The surface that this nanobody covered on RlpA, a bacterial endolytic peptidoglycan transglycosylase, combined an asparagine-bearing loop, strands carrying both hydrophobic and charged side chains, and the edge of a helix. Every structure here was modelled, and every binding outcome was computed from those models rather than measured.

Target sequence: MTMNIRKLSGLLLLFLLQSCGSAPSASLPISGPAVVSMQQGKASYYGTRHHGRKTASGERFNKNALTAAHRTLPFGSLVRVTNLANQQSIVVRINDRGPYAKGRIIDLSEQAARELNMIRAGVGNVKIEQLK

Starting nanobody: DVQLVESGGGLVQPGGSLRLSCAASGRYSSIFAMGWFRQAPGKEREFIGAIILSTDETYYALSEKGRFTISRDNSKNTLYLQMNSLRPEDTAVYYCAASLINLSYDDPAYDYWGQGTLVTVSS

In silico complex, binder last:
């Protein structure tokens, strides 16, 4: 079995992947924020029509900022959003409430959707990870 | 208050490299994100990239990916922009900016700005 992860690159960081029972270094804790929760579902985005309007947090929506709406996460929460179609990810800050459509778990700012290459699709499958 | 002071600009030949520094002082702990913008003569100020200070996540304008790298030294409250493979069209005044609330790709979201440092790329 040829694992393609030969690049233990000399830095002290290893990527996870896991053969169970591999050497202890194969499961090293990575530096970076701890993940508090995880959810999968659909994401959409909002842009120019909402730009400048008040969000549920009282902030003005800025379509160019990396922000998002979520039904329940505290305002100010940082969330890593991964587009499951291409594995790209970004971190957004929660400053709004919604979406309330069934199956939709997050609405991204236009800029965040652009960074995830989700503009053309409009709606996509994502994983979201609340960061500590 | 936050104060930002850029340094490291100057004249460089095409293909050269420069590292810009932005020293932050004052209420540094209140900053959410820091970034770099530039303004070429006769152009609007444009976003280069930014970093979220609590996570060290960096984001770049599409046009500059691969040549420019943002990093920081937390012990000195200093943001860096490493610029490689410089071209004449990179000639601009480079600005450091800080936001208390969001990382944004546009300049109205940034609360504090430095005075800028001139980078000239010319043979």

Residues are numbered sequentially along each chain, without an antibody numbering scheme. Each variant was built on and compared with the template, meaning the best design up to that point.

## Variant 1: Tyr28Thr and Ser54Ile

Tyr28Thr in CDR1 and Ser54Ile in CDR2 strengthened predicted binding, and both entered the template. Binder position 28 had no stable contact before or after, while position 54 only grazed target Leu78 with either side chain. Isoleucine may suit that hydrophobic neighbour better, but the contacts did not explain the gain.

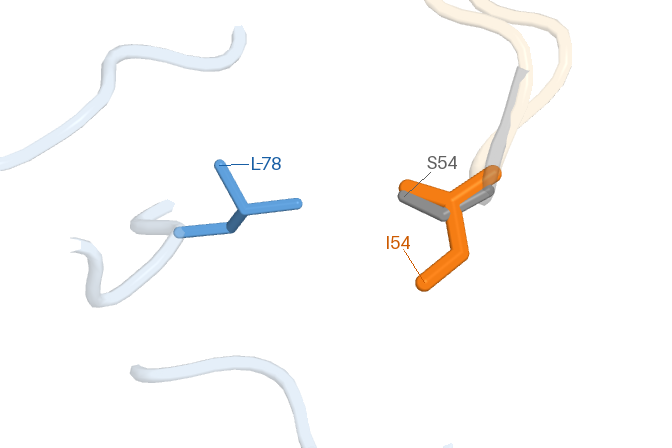
Ser54Ile beside target Leu78, with the old side chain in gray, the new one in orange and the target in blue. Dashes in these pictures mark polar contacts in a single prediction; the text follows the consensus of the predictions, so the two can differ.

## Variant 2: Tyr59His and Asp106His

With Tyr59His and Asp106His, predicted binding was far weaker. The binder's Tyr59 had rested against target Leu66 and Ile90 and hydrogen-bonded to the Val91 backbone, while its Asp106 had bonded to target Asn62 and Asn64. The variant could not be placed reliably. Histidine may have lacked the tyrosine's reach, the aspartate's bonding geometry, or both.

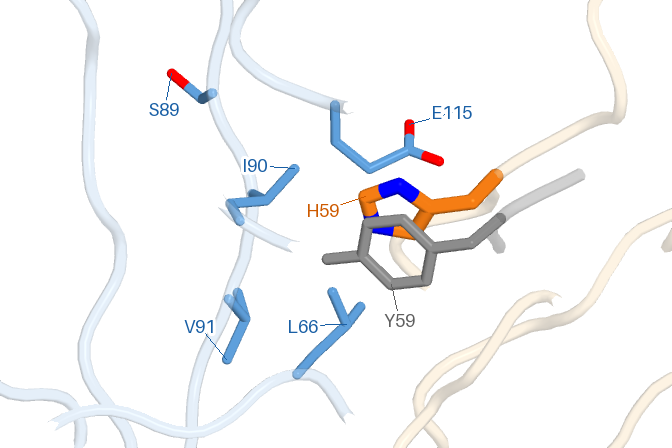
Tyr59His near target Leu66, Ile90 and Val91.

## Variant 3: Ser104Arg

Ser104Arg, in CDR3, weakened predicted binding sharply. The serine had nestled against target Ala65, forming hydrogen bonds with Asn62 and the Asn64 backbone. No dependable pose emerged with arginine, probably because a long, charged side chain could not fit where a small hydroxyl had met the loop.

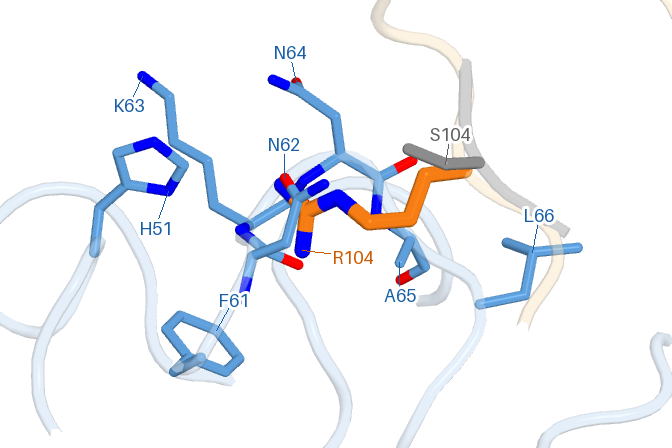
Ser104Arg laid onto the template's pose, near target Asn62, Asn64 and Ala65.

## Variant 4: Leu53Ile

Leu53Ile left predicted binding essentially unchanged, and the template kept its leucine. Neither side chain made lasting contact with RlpA, so rearranging the branches of this CDR2 residue presumably mattered little to the interface.

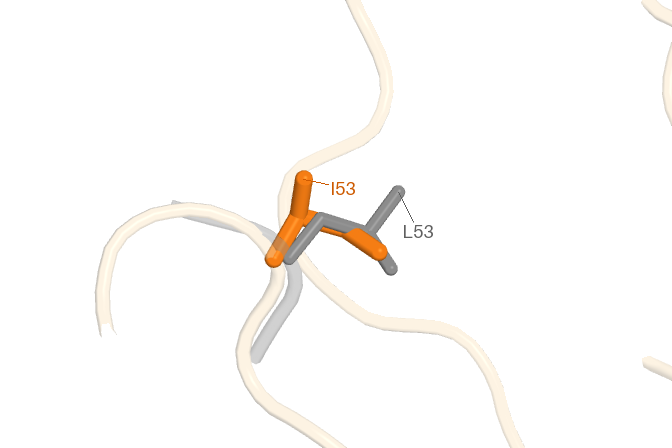
Leu53Ile, with no target residue close enough to draw.

## Variant 5: Ser104Thr and Tyr105Arg

Pairing Ser104Thr with Tyr105Arg gave much weaker predicted binding and an uncertain placement. The binder's Tyr105 had lain against target Leu66, Gln111 and Glu115, with a hydrogen bond to Glu115 and a backbone-to-backbone bond to Asn64. Arginine removed that ring, while threonine kept a hydroxyl but added a methyl group beside the target loop. Either could have contributed.

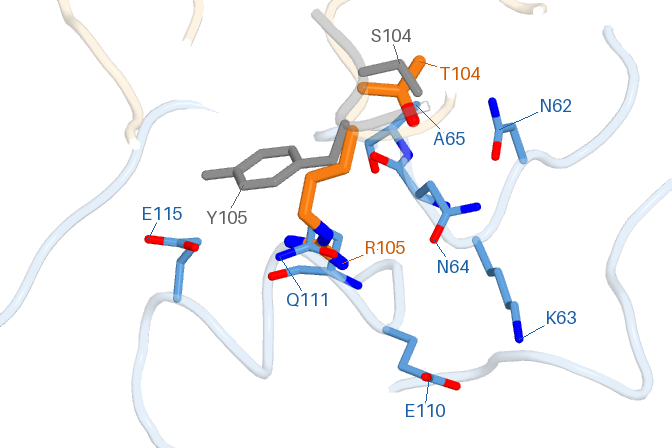
Ser104Thr and Tyr105Arg laid onto the template's pose, near target Asn62, Asn64, Gln111 and Glu115.

## Variant 6: Tyr105Arg

Tyr105Arg alone also made predicted binding far weaker, so the previous loss did not require the threonine. Arginine might in principle have paired with target Glu115, yet no reliable complex formed in the model. The site probably favored a flat aromatic ring spanning target Leu66 and the helix over a complementary charge.

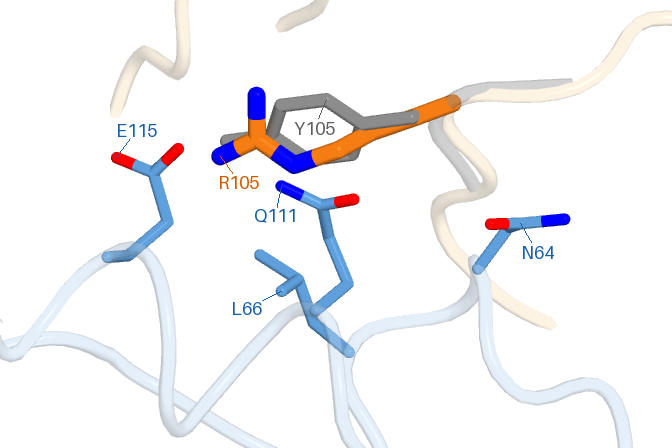
Tyr105Arg laid onto the template's pose, near target Asn64, Leu66, Gln111 and Glu115.

## Variant 7: Phe32Tyr and Pro108Ser

Phe32Tyr and Pro108Ser produced stronger predicted binding and were carried forward. The binder's new Tyr32 leaned on target Leu78 and Arg93 just as phenylalanine had, keeping the ring while adding a hydroxyl. Its Ser108 brushed target Asn62, where proline had made no consistent contact. A more polar ring beside arginine or a more flexible CDR3 could have helped, but the two replacements were never separated.

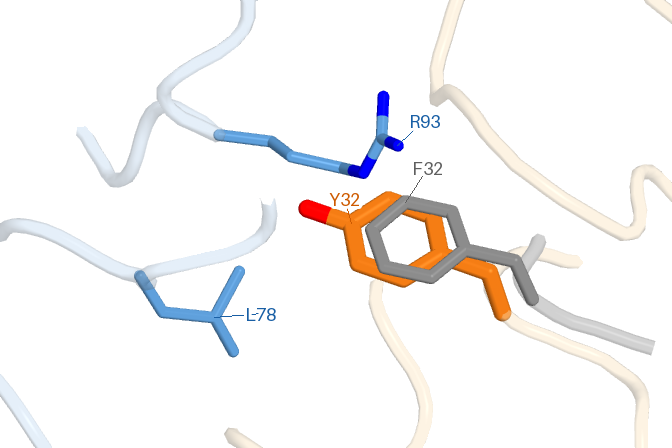
Phe32Tyr beside target Leu78 and Arg93.

## Variant 8: Asn102Glu and Ser104Phe

After Asn102Glu and Ser104Phe, predicted binding fell steeply. The binder's Asn102 had touched target Ala65 and hydrogen-bonded to Arg93, but the variant had no trustworthy pose. Phenylalanine removed the serine hydroxyl and likely crowded the target loop, and the longer glutamate may also have fitted poorly.

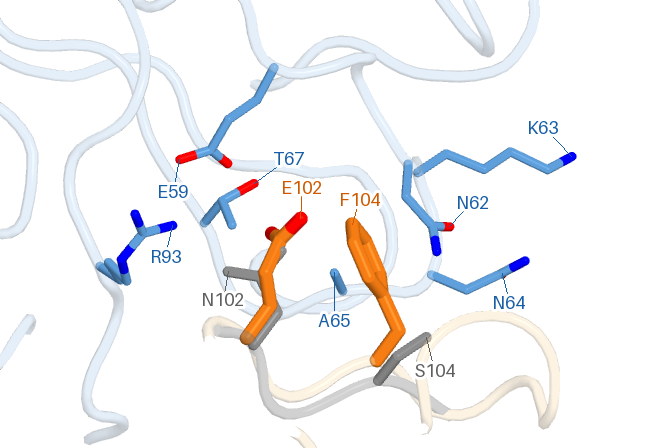
Asn102Glu and Ser104Phe laid onto the template's pose, near target Asn62, Ala65 and Arg93.

## Variant 9: Tyr59Ala and Ile101Leu

The combination of Tyr59Ala and Ile101Leu weakened predicted binding. Alanine scarcely reached target Leu66 and Ile90 and lost the bond to the Val91 backbone. The binder's Leu101 settled against target Glu59 and Arg93, which isoleucine had only skimmed, and its backbone bonded to Arg93.

The nanobody also shifted, losing the hydrogen bonds from its Ser104 to target Asn62 and from its Asp106 to target Asn62 and Asn64. Closer contact in one place apparently did not repay the losses elsewhere.

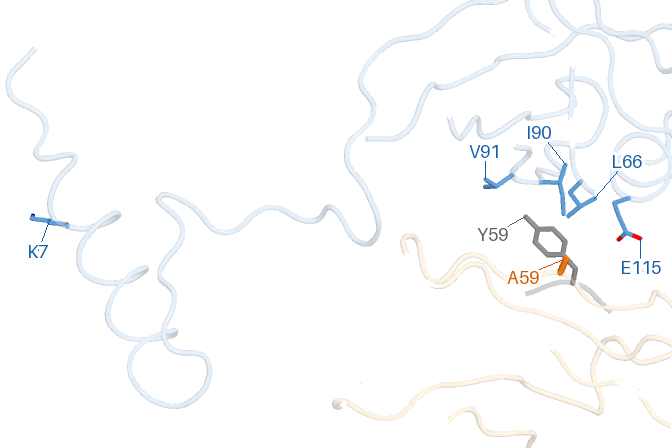
Tyr59Ala near target Leu66, Ile90 and Val91.

## Variant 10: Ser104Leu and Tyr105His

Ser104Leu with Tyr105His left predicted binding much weaker and the pose unresolved. Leucine's side chain could not reproduce serine's hydrogen bonds to the target loop, and histidine offered a smaller ring to target Leu66 and the helix. Both were plausible causes.

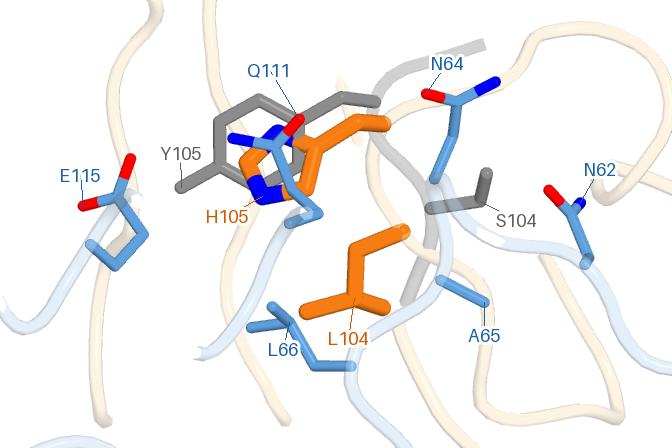
Ser104Leu and Tyr105His laid onto the template's pose, near target Asn62, Leu66 and Glu115.

## Variant 11: Ile54Asp and Ala109Pro

Ile54Asp and Ala109Pro greatly weakened predicted binding, leaving no convincing placement. The binder's Ile54 had only lightly touched target Pro33 and Leu78, as its Ala109 had target Asn62, so lost contacts hardly explained the drop. Aspartate may have been costly beside hydrophobic residues, or proline may have distorted CDR3.

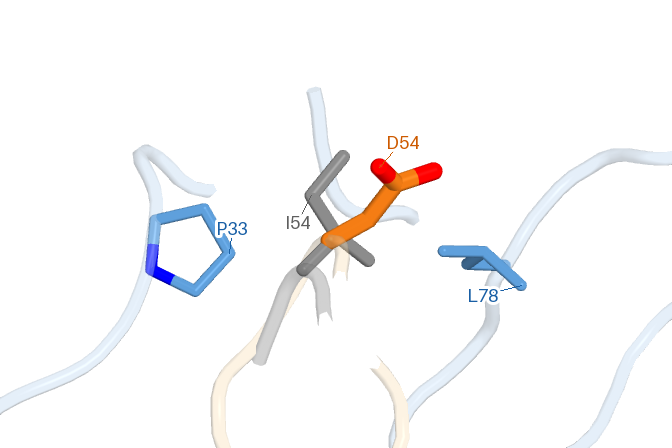
Ile54Asp beside target Pro33 and Leu78.

## Variant 12: Asn102Asp and Ser104Asp

Introducing Asn102Asp and Ser104Asp made predicted binding far weaker. Both original residues had met target Ala65 while hydrogen-bonding to nearby residues, and the doubly acidic variant found no clear pose. Aspartate at binder position 104 would have added bulk and charge while removing a hydrogen-bond donor, though this pair alone could not assign the blame.

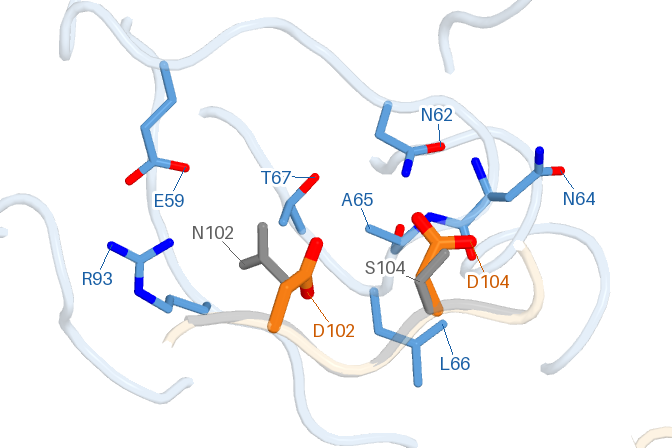
Asn102Asp and Ser104Asp laid onto the template's pose, near target Glu59, Asn62, Ala65 and Arg93.

## Variant 13: Tyr32Met and Ile101Val

For Tyr32Met plus Ile101Val, predicted binding was much weaker and the modelled complex unreliable. Flexible methionine replaced the ring that had covered target Leu78 and Arg93, while valine shortened a side chain that had just reached target Glu59 and Arg93. Losing the ring was a reasonable suspect, but neither replacement was tested alone.

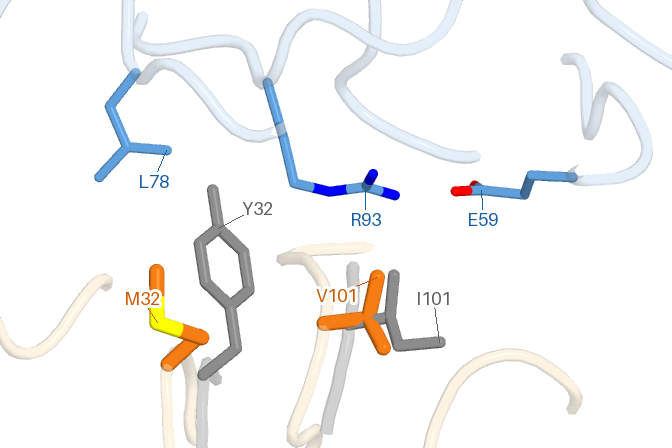
Tyr32Met and Ile101Val near target Glu59, Leu78 and Arg93.

## Variant 14: Thr55Val

Thr55Val strengthened predicted binding and joined the template. Both side chains sat against target Pro33 and Val91. Valine has nearly the shape of threonine, with a methyl group in place of the hydroxyl, so the gain probably came from presenting a fully nonpolar surface to the same hydrophobic patch.

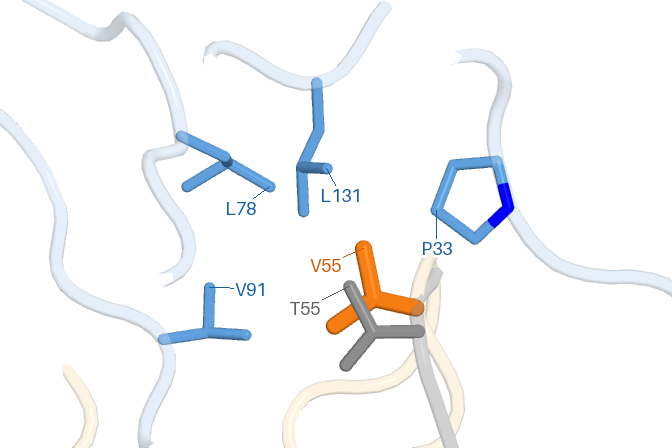
Thr55Val near target Pro33, Leu78, Val91 and Leu131.

## Variant 15: Tyr32Gln and Asn102Lys

Together, Tyr32Gln and Asn102Lys yielded far weaker predicted binding, with no well-defined pose. Both original residues had contacted target Arg93. Glutamine took away the aromatic face beside it, and lysine put a positive charge in place of its hydrogen-bond partner, so lost packing and repulsion could each have played a part.

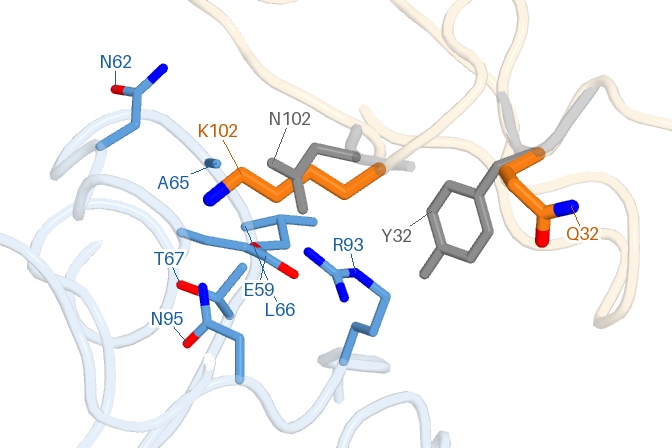
Tyr32Gln and Asn102Lys laid onto the template's pose, near target Glu59, Ala65 and Arg93.

## Variant 16: Asn102Asp

With Asn102Asp alone, predicted binding stayed about the same, and the template retained asparagine. Aspartate kept the contact with target Ala65 and turned the hydrogen bond to Arg93 into a salt bridge, but it also sat near the negatively charged target Glu59. Attraction and repulsion may have cancelled. This result pointed to Ser104Asp, alone or in combination, as the problem in variant 12.

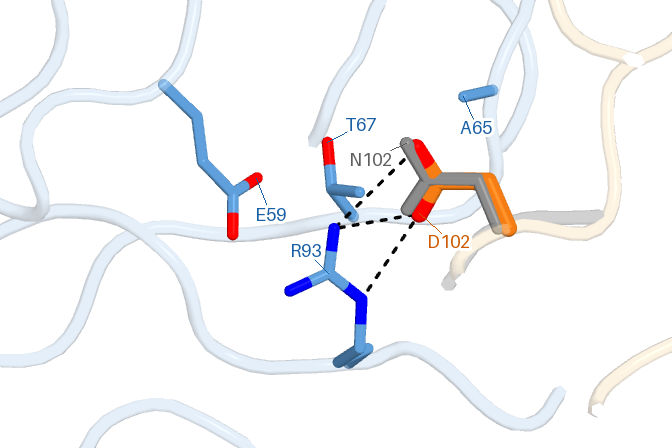
Asn102Asp near target Glu59, Ala65, Thr67 and Arg93.

## The best design

The best design was variant 14, which carried Tyr28Thr, Phe32Tyr, Ser54Ile, Thr55Val and Pro108Ser. Its predicted binding was far stronger than the starting nanobody's, and its interface was modelled with confidence.

Final sequence: DVQLVESGGGLVQPGGSLRLSCAASGRTSSIYAMGWFRQAPGKEREFIGAIILIVDETYYALSEKGRFTISRDNSKNTLYLQMNSLRPEDTAVYYCAASLINLSYDDSAYDYWGQGTLVTVSS

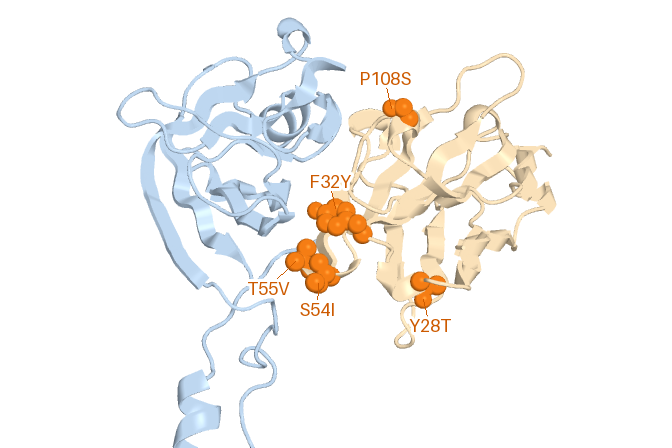
The whole final complex, with RlpA in pale blue, the nanobody in pale orange and side chains that differ from the start as orange spheres.

## What RlpA wanted from a binder

The predictions favored a CDR3 fitted closely to the target loop from Asn62 to Leu66. On the binder, that meant backbone hydrogen bonds from Leu103 and Tyr105, a small serine at 104, a tyrosine ring at 105 reaching the helix, and Asp106 bonding to the loop. Binder position 102 accepted asparagine or aspartate opposite target Arg93.

Over the strands, the favored binder had an aromatic ring at 32, tyrosine at 59 and nonpolar valine at 55, the only replacement shown to help on its own. Its Ile52 against target Val91 and its Glu57 salt bridge to target Arg80 also belonged to the interface, though neither was varied.

The predictions argued against arginine at binder position 104 or 105. Every variant that enlarged Ser104, removed the ring at 32, or replaced Tyr59 or Tyr105 had weaker predicted binding, although most carried a second replacement. Overall, the models favored keeping the close polar fit to the loop and meeting the neighbouring hydrophobic patch with nonpolar side chains.